The target was a thioesterase from Rothia: MNAHQSTANPATSMTGESGLTVQVPPRWGDMDAYGHVNNVAILSLLEEARIAVFGPPPSSGQKPQNLPAPPIPLFETMPDGVQALIAEHGVRYLGQLPYTGEPLEVNVRIEKVSAASVRVGYSIYSPVDHAECVRAFTVLAFWDAPADRLSRLTPSSGSFWRSICRSTLTASR

The starting design was a minibinder of 81 residues: EVEYFYVYIRISRRGNEIDVDVYDVRPKKPKKKVSRPRDPDAELIFIGSVRARALSQDDTARAMKEALERSGFDLYEIYSN

A model of the two together, with the target as the first chain:
Amino acid sequence: MNAHQSTANPATSMTGESGLTVQVPPRWGDMDAYGHVNNVAILSLLEEARIAVFGPPPSSGQKPQNLPAPPIPLFETMPDGVQALIAEHGVRYLGQLPYTGEPLEVNVRIEKVSAASVRVGYSIYSPVDHAECVRAFTVLAFWDAPADRLSRLTPSSGSFWRSICRSTLTASR
Amino acid sequence: EVEYFYVYIRISRRGNEIDVDVYDVRPKKPKKKVSRPRDPDAELIFIGSVRARALSQDDTARAMKEALERSGFDLYEIYSN
Repeated sequence: MNAHQSTANPATSMTGESGLTVQVPPRWGDMDAYGHVNNVAILSLLEEARIAVFGPPPSSGQKPQNLPAPPIPLFETMPDGVQALIAEHGVRYLGQLPYTGEPLEVNVRIEKVSAASVRVGYSIYSPVDHAECVRAFTVLAFWDAPADRLSRLTPSSGSFWRSICRSTLTASR
Repeated sequence: EVEYFYVYIRISRRGNEIDVDVYDVRPKKPKKKVSRPRDPDAELIFIGSVRARALSQDDTARAMKEALERSGFDLYEIYSN
């Protein structure tokens, strides 16, 4: 990344063709002894990026009260008591991800919508040369915690999520 | 020669407990890169597992990080070659 640029980087949302690209600041502790972002830190960065784009998933715990509205509020139509639980996660390491202190560009997209799950895709780009260094996915399964079983998406939720999947994500305004 | 890795994590749930299984995903033939864990040309190599109580998504995320840490998977060795 260009250290002389402002923290606002509107052009980065255009590089992925689909989804939205967000900036996720890494922490000093995310750097390994060789100056690269370590593999455990990548899990945290992906989670931060997913929440930044889609909002926090439904949970049984207390909801944060001061989070900004997500640009794509993916979970707002979920019924009470339904959780989004990680069922699968995969990370493909395509190149070294240097730690520079600059925010990392992370593209987040919906890759597939199934009856009771969604596959979220990610790409992390190098702050040095904008090469794709990490490609990942998370499968979130929807779980009805009181009933202890999978929860199928409502027709309205499924339609909304599939529209995001088939096309470039559009800001709600 | 640089080899790119694909780390795959599968989570099995029984009530409030989860098993977090970590796999290295490798091509069955040298130098072929795999795109998904179920690619017929890929092999899943079990690295390790962590069992945890997961009452929240934060518990699940912590268990995944612990499983990856305990697996000994070291990205530096991959990128340094």

The site combined an exposed strand of the target, running from A84 to Y93, with a neighbouring helix carrying V40, L43, S44 and E47. The binder's first strand paired with the target strand through backbone hydrogen bonds, while its first helix lay against the target helix. All structures and binding changes described here were computed, and none was observed in an experiment.

Grafting Q57D onto the starting design greatly loosened its predicted grip on the target. Q57, in the binder's helix, had rested against target P57 and hydrogen-bonded to the backbone of target P58 and A84. The mutant could not be placed reliably. Aspartate is shorter and cannot donate a hydrogen bond to a backbone carbonyl, which may explain the loss.

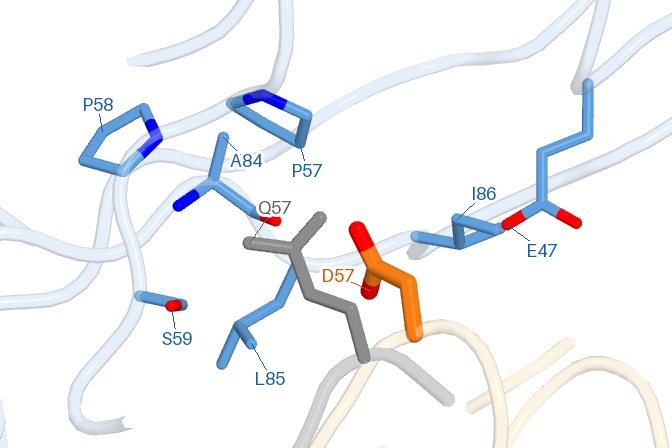
Q57D laid onto the earlier pose, with the old side chain in gray, the new one in orange and target residues, including P57, P58 and A84, in blue. Only one of the repeated predictions is pictured each time, with dashes for its possible hydrogen bonds; the text follows the consensus of the predictions, so the two can differ.

Consider K65Y. Relative to the working design, still the starting sequence, predicted affinity was sharply lowered. The lysine had touched V40 and S44 on the target helix, hydrogen-bonding to the serine. Tyrosine met target V40 and L43 but gave up S44, and packing elsewhere slipped, suggesting that the rigid ring fitted poorly between the helices.

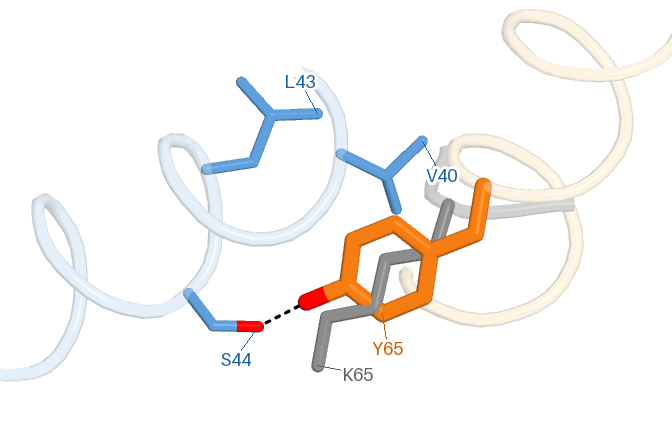
K65Y beside target V40, L43 and S44.

The predicted consequence of Y6S with R13M was greatly weakened binding. On the binder's first strand, Y6 had covered target G90, V91 and F137, while R13 had touched target L85 and hydrogen-bonded to the backbone of target I86. No dependable pose emerged. Losing either the aromatic surface or the arginine's hydrogen bond could have been responsible.

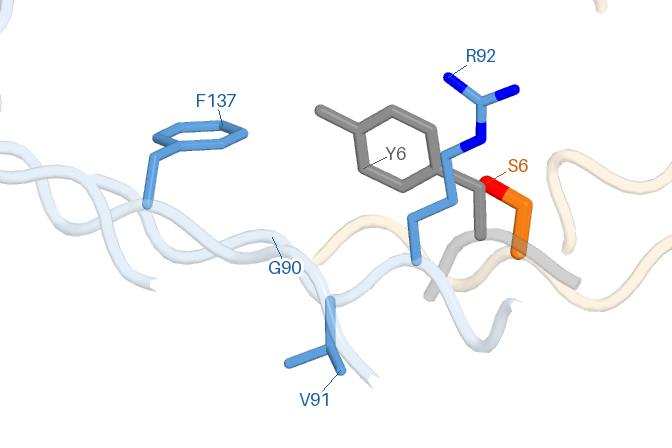
Y6S laid onto the earlier pose, near target G90, V91, R92 and F137.

There was reason to expect that R10V with Q57D made binding much weaker. Binder R10, on the first strand, had only grazed target A87, and again the complex could not be modelled with confidence. Since Q57D had done similar harm alone, this mutant revealed little about the valine.

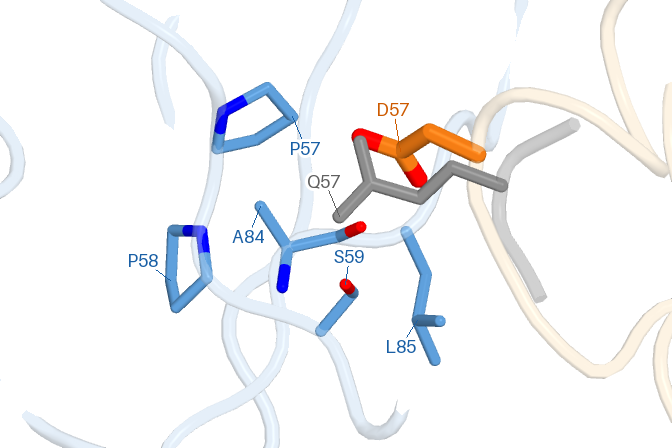
Q57D with target P57, P58, S59, A84 and L85.

Grafting V7Y, I9S and Y76M onto the working design loosened its modelled grip considerably. Binder positions 7 and 9 kept their backbone bonds to target V91 and H89, and the loop methionine still touched target Y34. However, serine lost the isoleucine's packing against target H89, and binder Y6 left target F137. Intact strand pairing was apparently not enough, though no single mutation could be blamed.

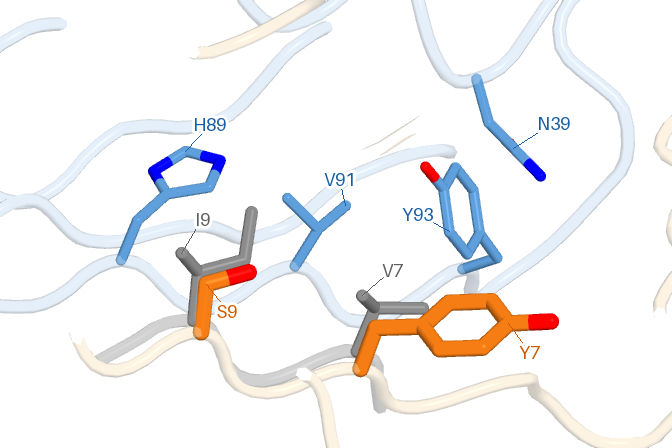
V7Y and I9S with target N39, H89, V91 and Y93.

Consider Y8I, on the binder's first strand. Computed affinity was neither appreciably raised nor lowered. Tyrosine had hydrogen-bonded to target E88 and lain against both it and target F137, whereas isoleucine kept only the E88 packing. With other contacts shifting in both directions, the hydrogen bond seemed dispensable. The mutation was not retained.

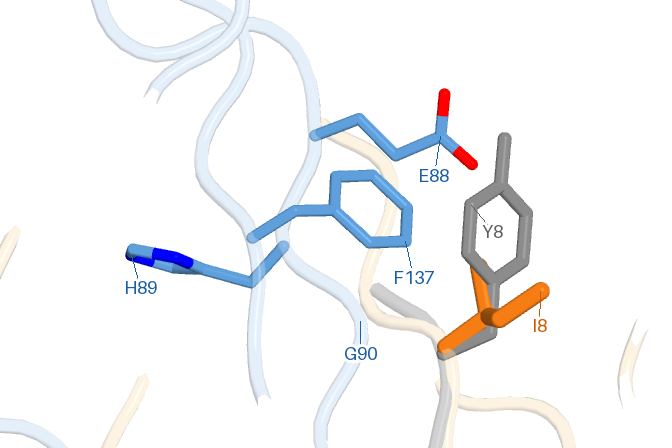
Y8I near target E88, H89, G90 and F137.

The consequence of F5G was strengthened binding in the prediction, and this mutant became the working design. Both residues bonded to target Y93 through the backbone, and the phenyl ring had made no steady target contact. Binder Y6 lost target F137 and binder R13 lost its hydrogen bond, so the contacts did not explain the gain. Removing the ring may have let the strand settle differently.

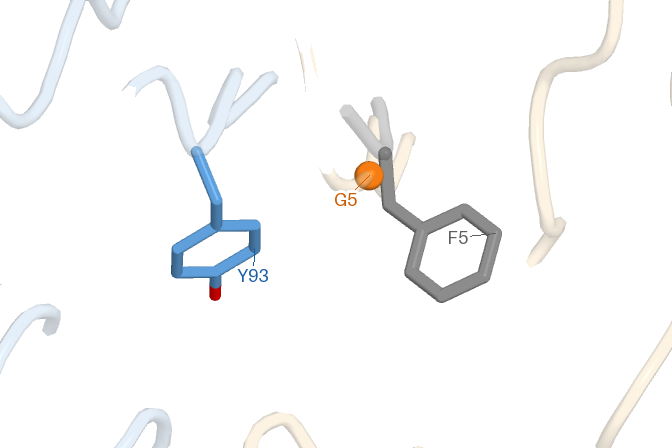
F5G next to target Y93.

There was reason to expect much weaker binding from Y4W. In the new working design, Y4 began the binder's strand with a backbone bond to target Y93 and packing against target L94 and G95. Tryptophan held no lasting contact, and binder Y79 lost interactions with target G95 and Q96. The larger ring probably did not fit beside this target loop.

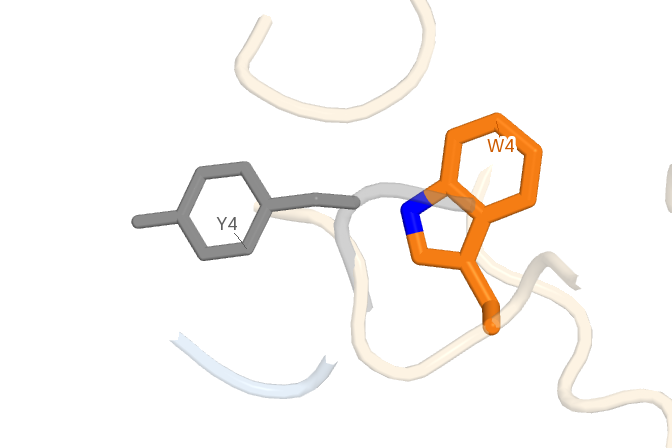
Y4W, with the old binder laid onto the new pose and no target residue close enough to draw.

Adding G5L and I9N to the working design greatly loosened its predicted hold. Binder G5 and I9 had made backbone bonds to target Y93 and H89, and the mutant had no trustworthy pose. Restored bulk at position 5 might have mattered, as might asparagine, which is polar and favors strands less than isoleucine does.

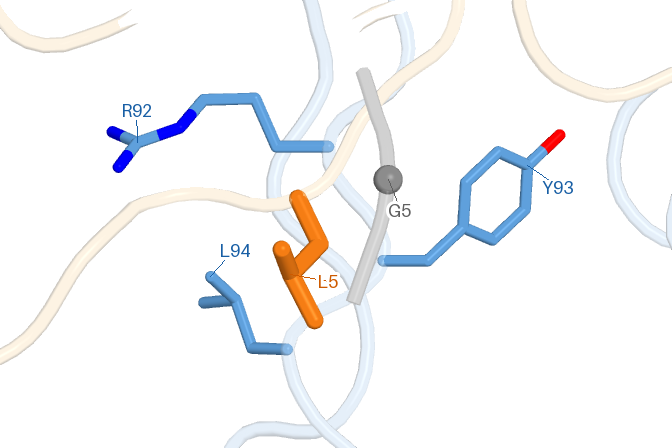
G5L laid onto the earlier pose, near target R92, Y93 and L94.

Consider G5H with M64F. Relative to the working design, expected affinity was lowered steeply, and the binder's placement became uncertain. Binder G5 had paired with target Y93, while M64 had reached from the binder's helix to target I86 and H89. A stiff phenyl ring may not fit where methionine can bend, although histidine at position 5 was an equally possible cause.

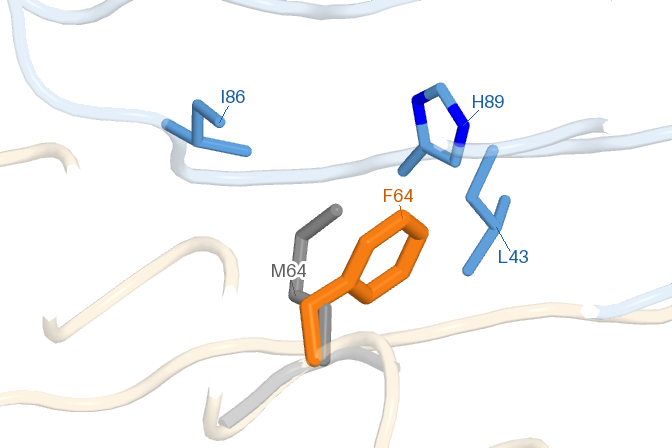
M64F laid onto the earlier pose, among target L43, I86 and H89.

The computed consequence of A61L, D74N and L75P was stronger binding, and all three were carried forward. In the binder's helix, A61 had scarcely reached target E47, whereas leucine packed against target L43, S44 and E47. In the following loop, position 74 lost a marginal contact with target N39, and proline kept the old leucine's contacts with target N39 and Y93. Better filling between the helices was a plausible explanation, but A61L was never tested alone.

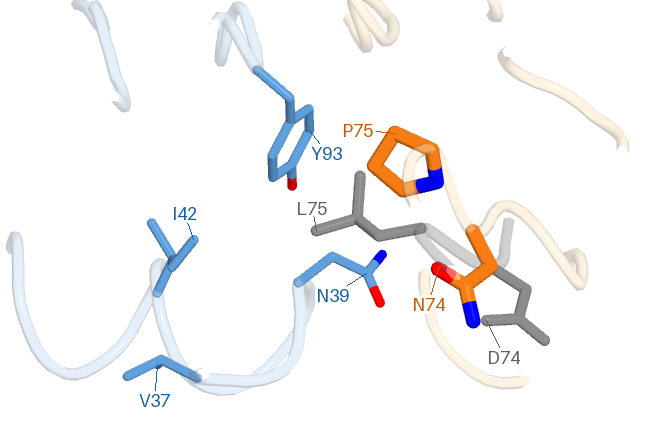
L75P and D74N with target V37, N39, I42 and Y93.

There was reason to expect that E3W with I9T made binding neither stronger nor weaker, and the pair was set aside. Binder E3, in a loop, traded a salt bridge with target R92 for a glancing contact with target Y93. Threonine kept the backbone bond to target H89. Like isoleucine it branches at the beta carbon, which may have helped preserve the strand.

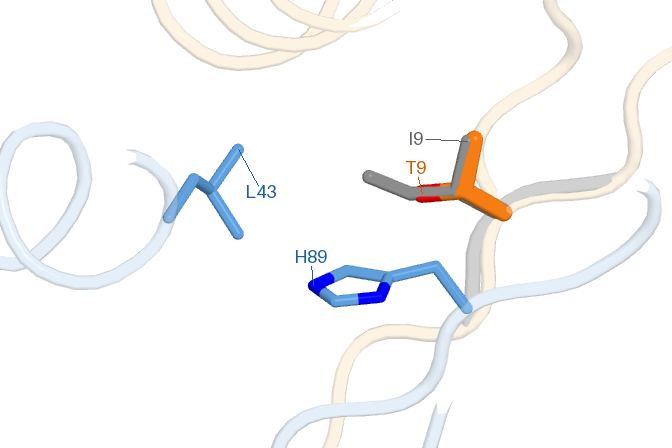
I9T beside target L43 and H89.

Grafting Y6E, V7I and I9G onto the working design loosened its computed grip severely. Glutamate formed a salt bridge with target R92 but abandoned the tyrosine's packing against target G90 and V91. Binder positions 7 and 9 kept their contacts, while binder Y4 and R13 lost some packing. The missing ring or the flexibility of glycine in mid-strand could have outweighed the new charge pair.

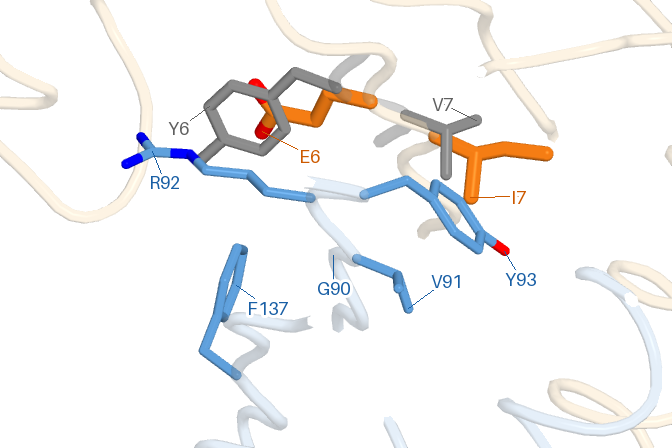
V7I and Y6E with target G90, V91, R92, Y93 and F137.

Consider Q57M with L68V, both in the binder's helix. Predicted affinity stayed about level, and neither was kept. Methionine gave up hydrogen bonds to target R50 and A84 but lay against target P57, A84 and I86. Valine only brushed target V40 and L43, where leucine had packed. Set beside Q57D, this suggested that length and neutrality mattered more at binder position 57 than hydrogen bonding did.

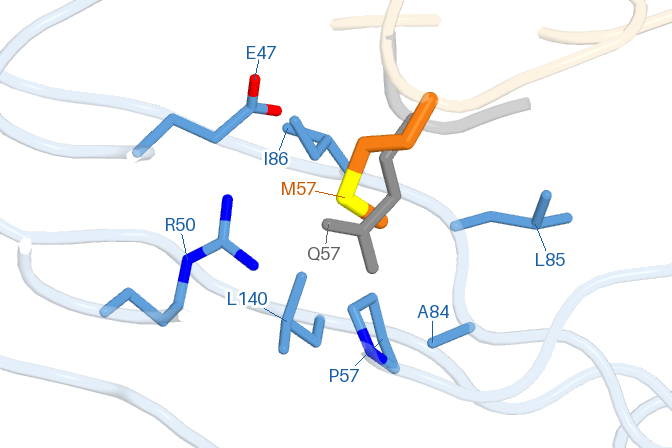
Q57M among target residues including R50, P57, A84 and I86.

The predicted consequence of R36D with D58A was strengthened binding, and both entered the working design. Binder R36, in a loop, had lacked a steady partner, whereas aspartate formed a salt bridge with target R119. In the binder's helix, alanine removed a negative charge that had sat close to target E47. Both changes made electrostatic sense, and their contributions could not be separated.

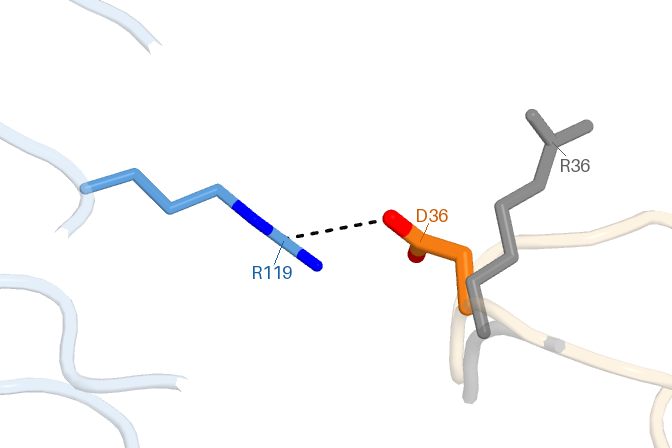
R36D with target R119.

There was reason to expect essentially unchanged binding from V7L, I11V and S35Q, which were not adopted. Leucine kept its bond and packing with target V91 but lost target Y93. Valine reproduced the isoleucine's contacts with target I86 and A87, and binder loop position 35 still only skimmed target R92. These conservative hydrophobic exchanges on the strand appeared to be tolerated.

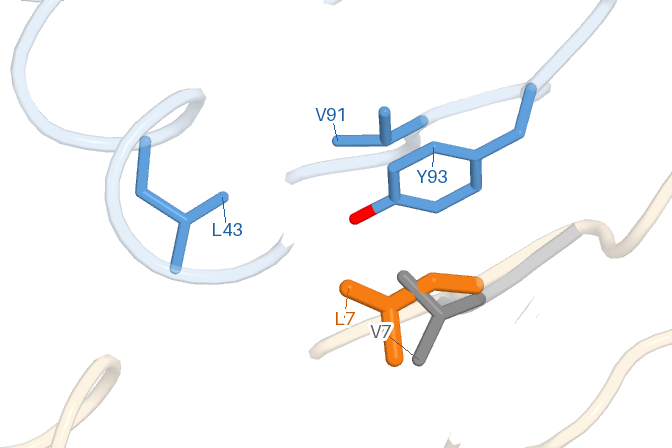
V7L near target L43, V91 and Y93.

The best design overall carried F5G, R36D, D58A, A61L, D74N and L75P. It had a confidently modelled interface and was predicted to bind far better than the start.

Its sequence was: EVEYGYVYIRISRRGNEIDVDVYDVRPKKPKKKVSDPRDPDAELIFIGSVRARALSQADTLRAMKEALERSGFNPYEIYSN

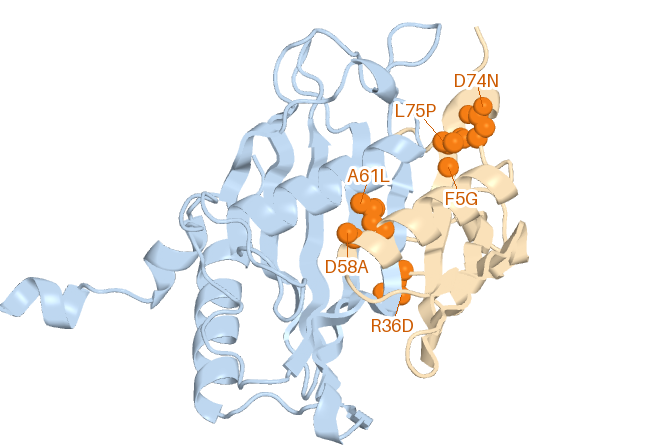
The whole final complex, with the target in pale blue, the binder in pale orange and side chains that differ from the start as orange spheres.

The predictions favored a binder strand paired with target A87, H89, V91 and Y93. On that binder strand they favored tyrosine at positions 4 and 6, glycine at 5, aliphatic side chains at 7 and 11, and a beta-branched residue at 9. In the binder's helix they favored a long neutral residue at 57, leucine at 61, methionine at 64 and lysine at 65. They also favored an acid at binder position 36, facing target R119, together with an uncharged residue at 58, near target E47.

The clearest things to avoid in the binder, each tested alone, were tryptophan at 4, aspartate at 57 and tyrosine at 65, with a smaller predicted penalty for phenylalanine at 5. Serine or glutamate at 6, and serine, asparagine or glycine at 9, appeared only in mutants predicted to bind much more weakly. Those warnings, like most of the preferences above, rested on combined mutations and were correspondingly less certain.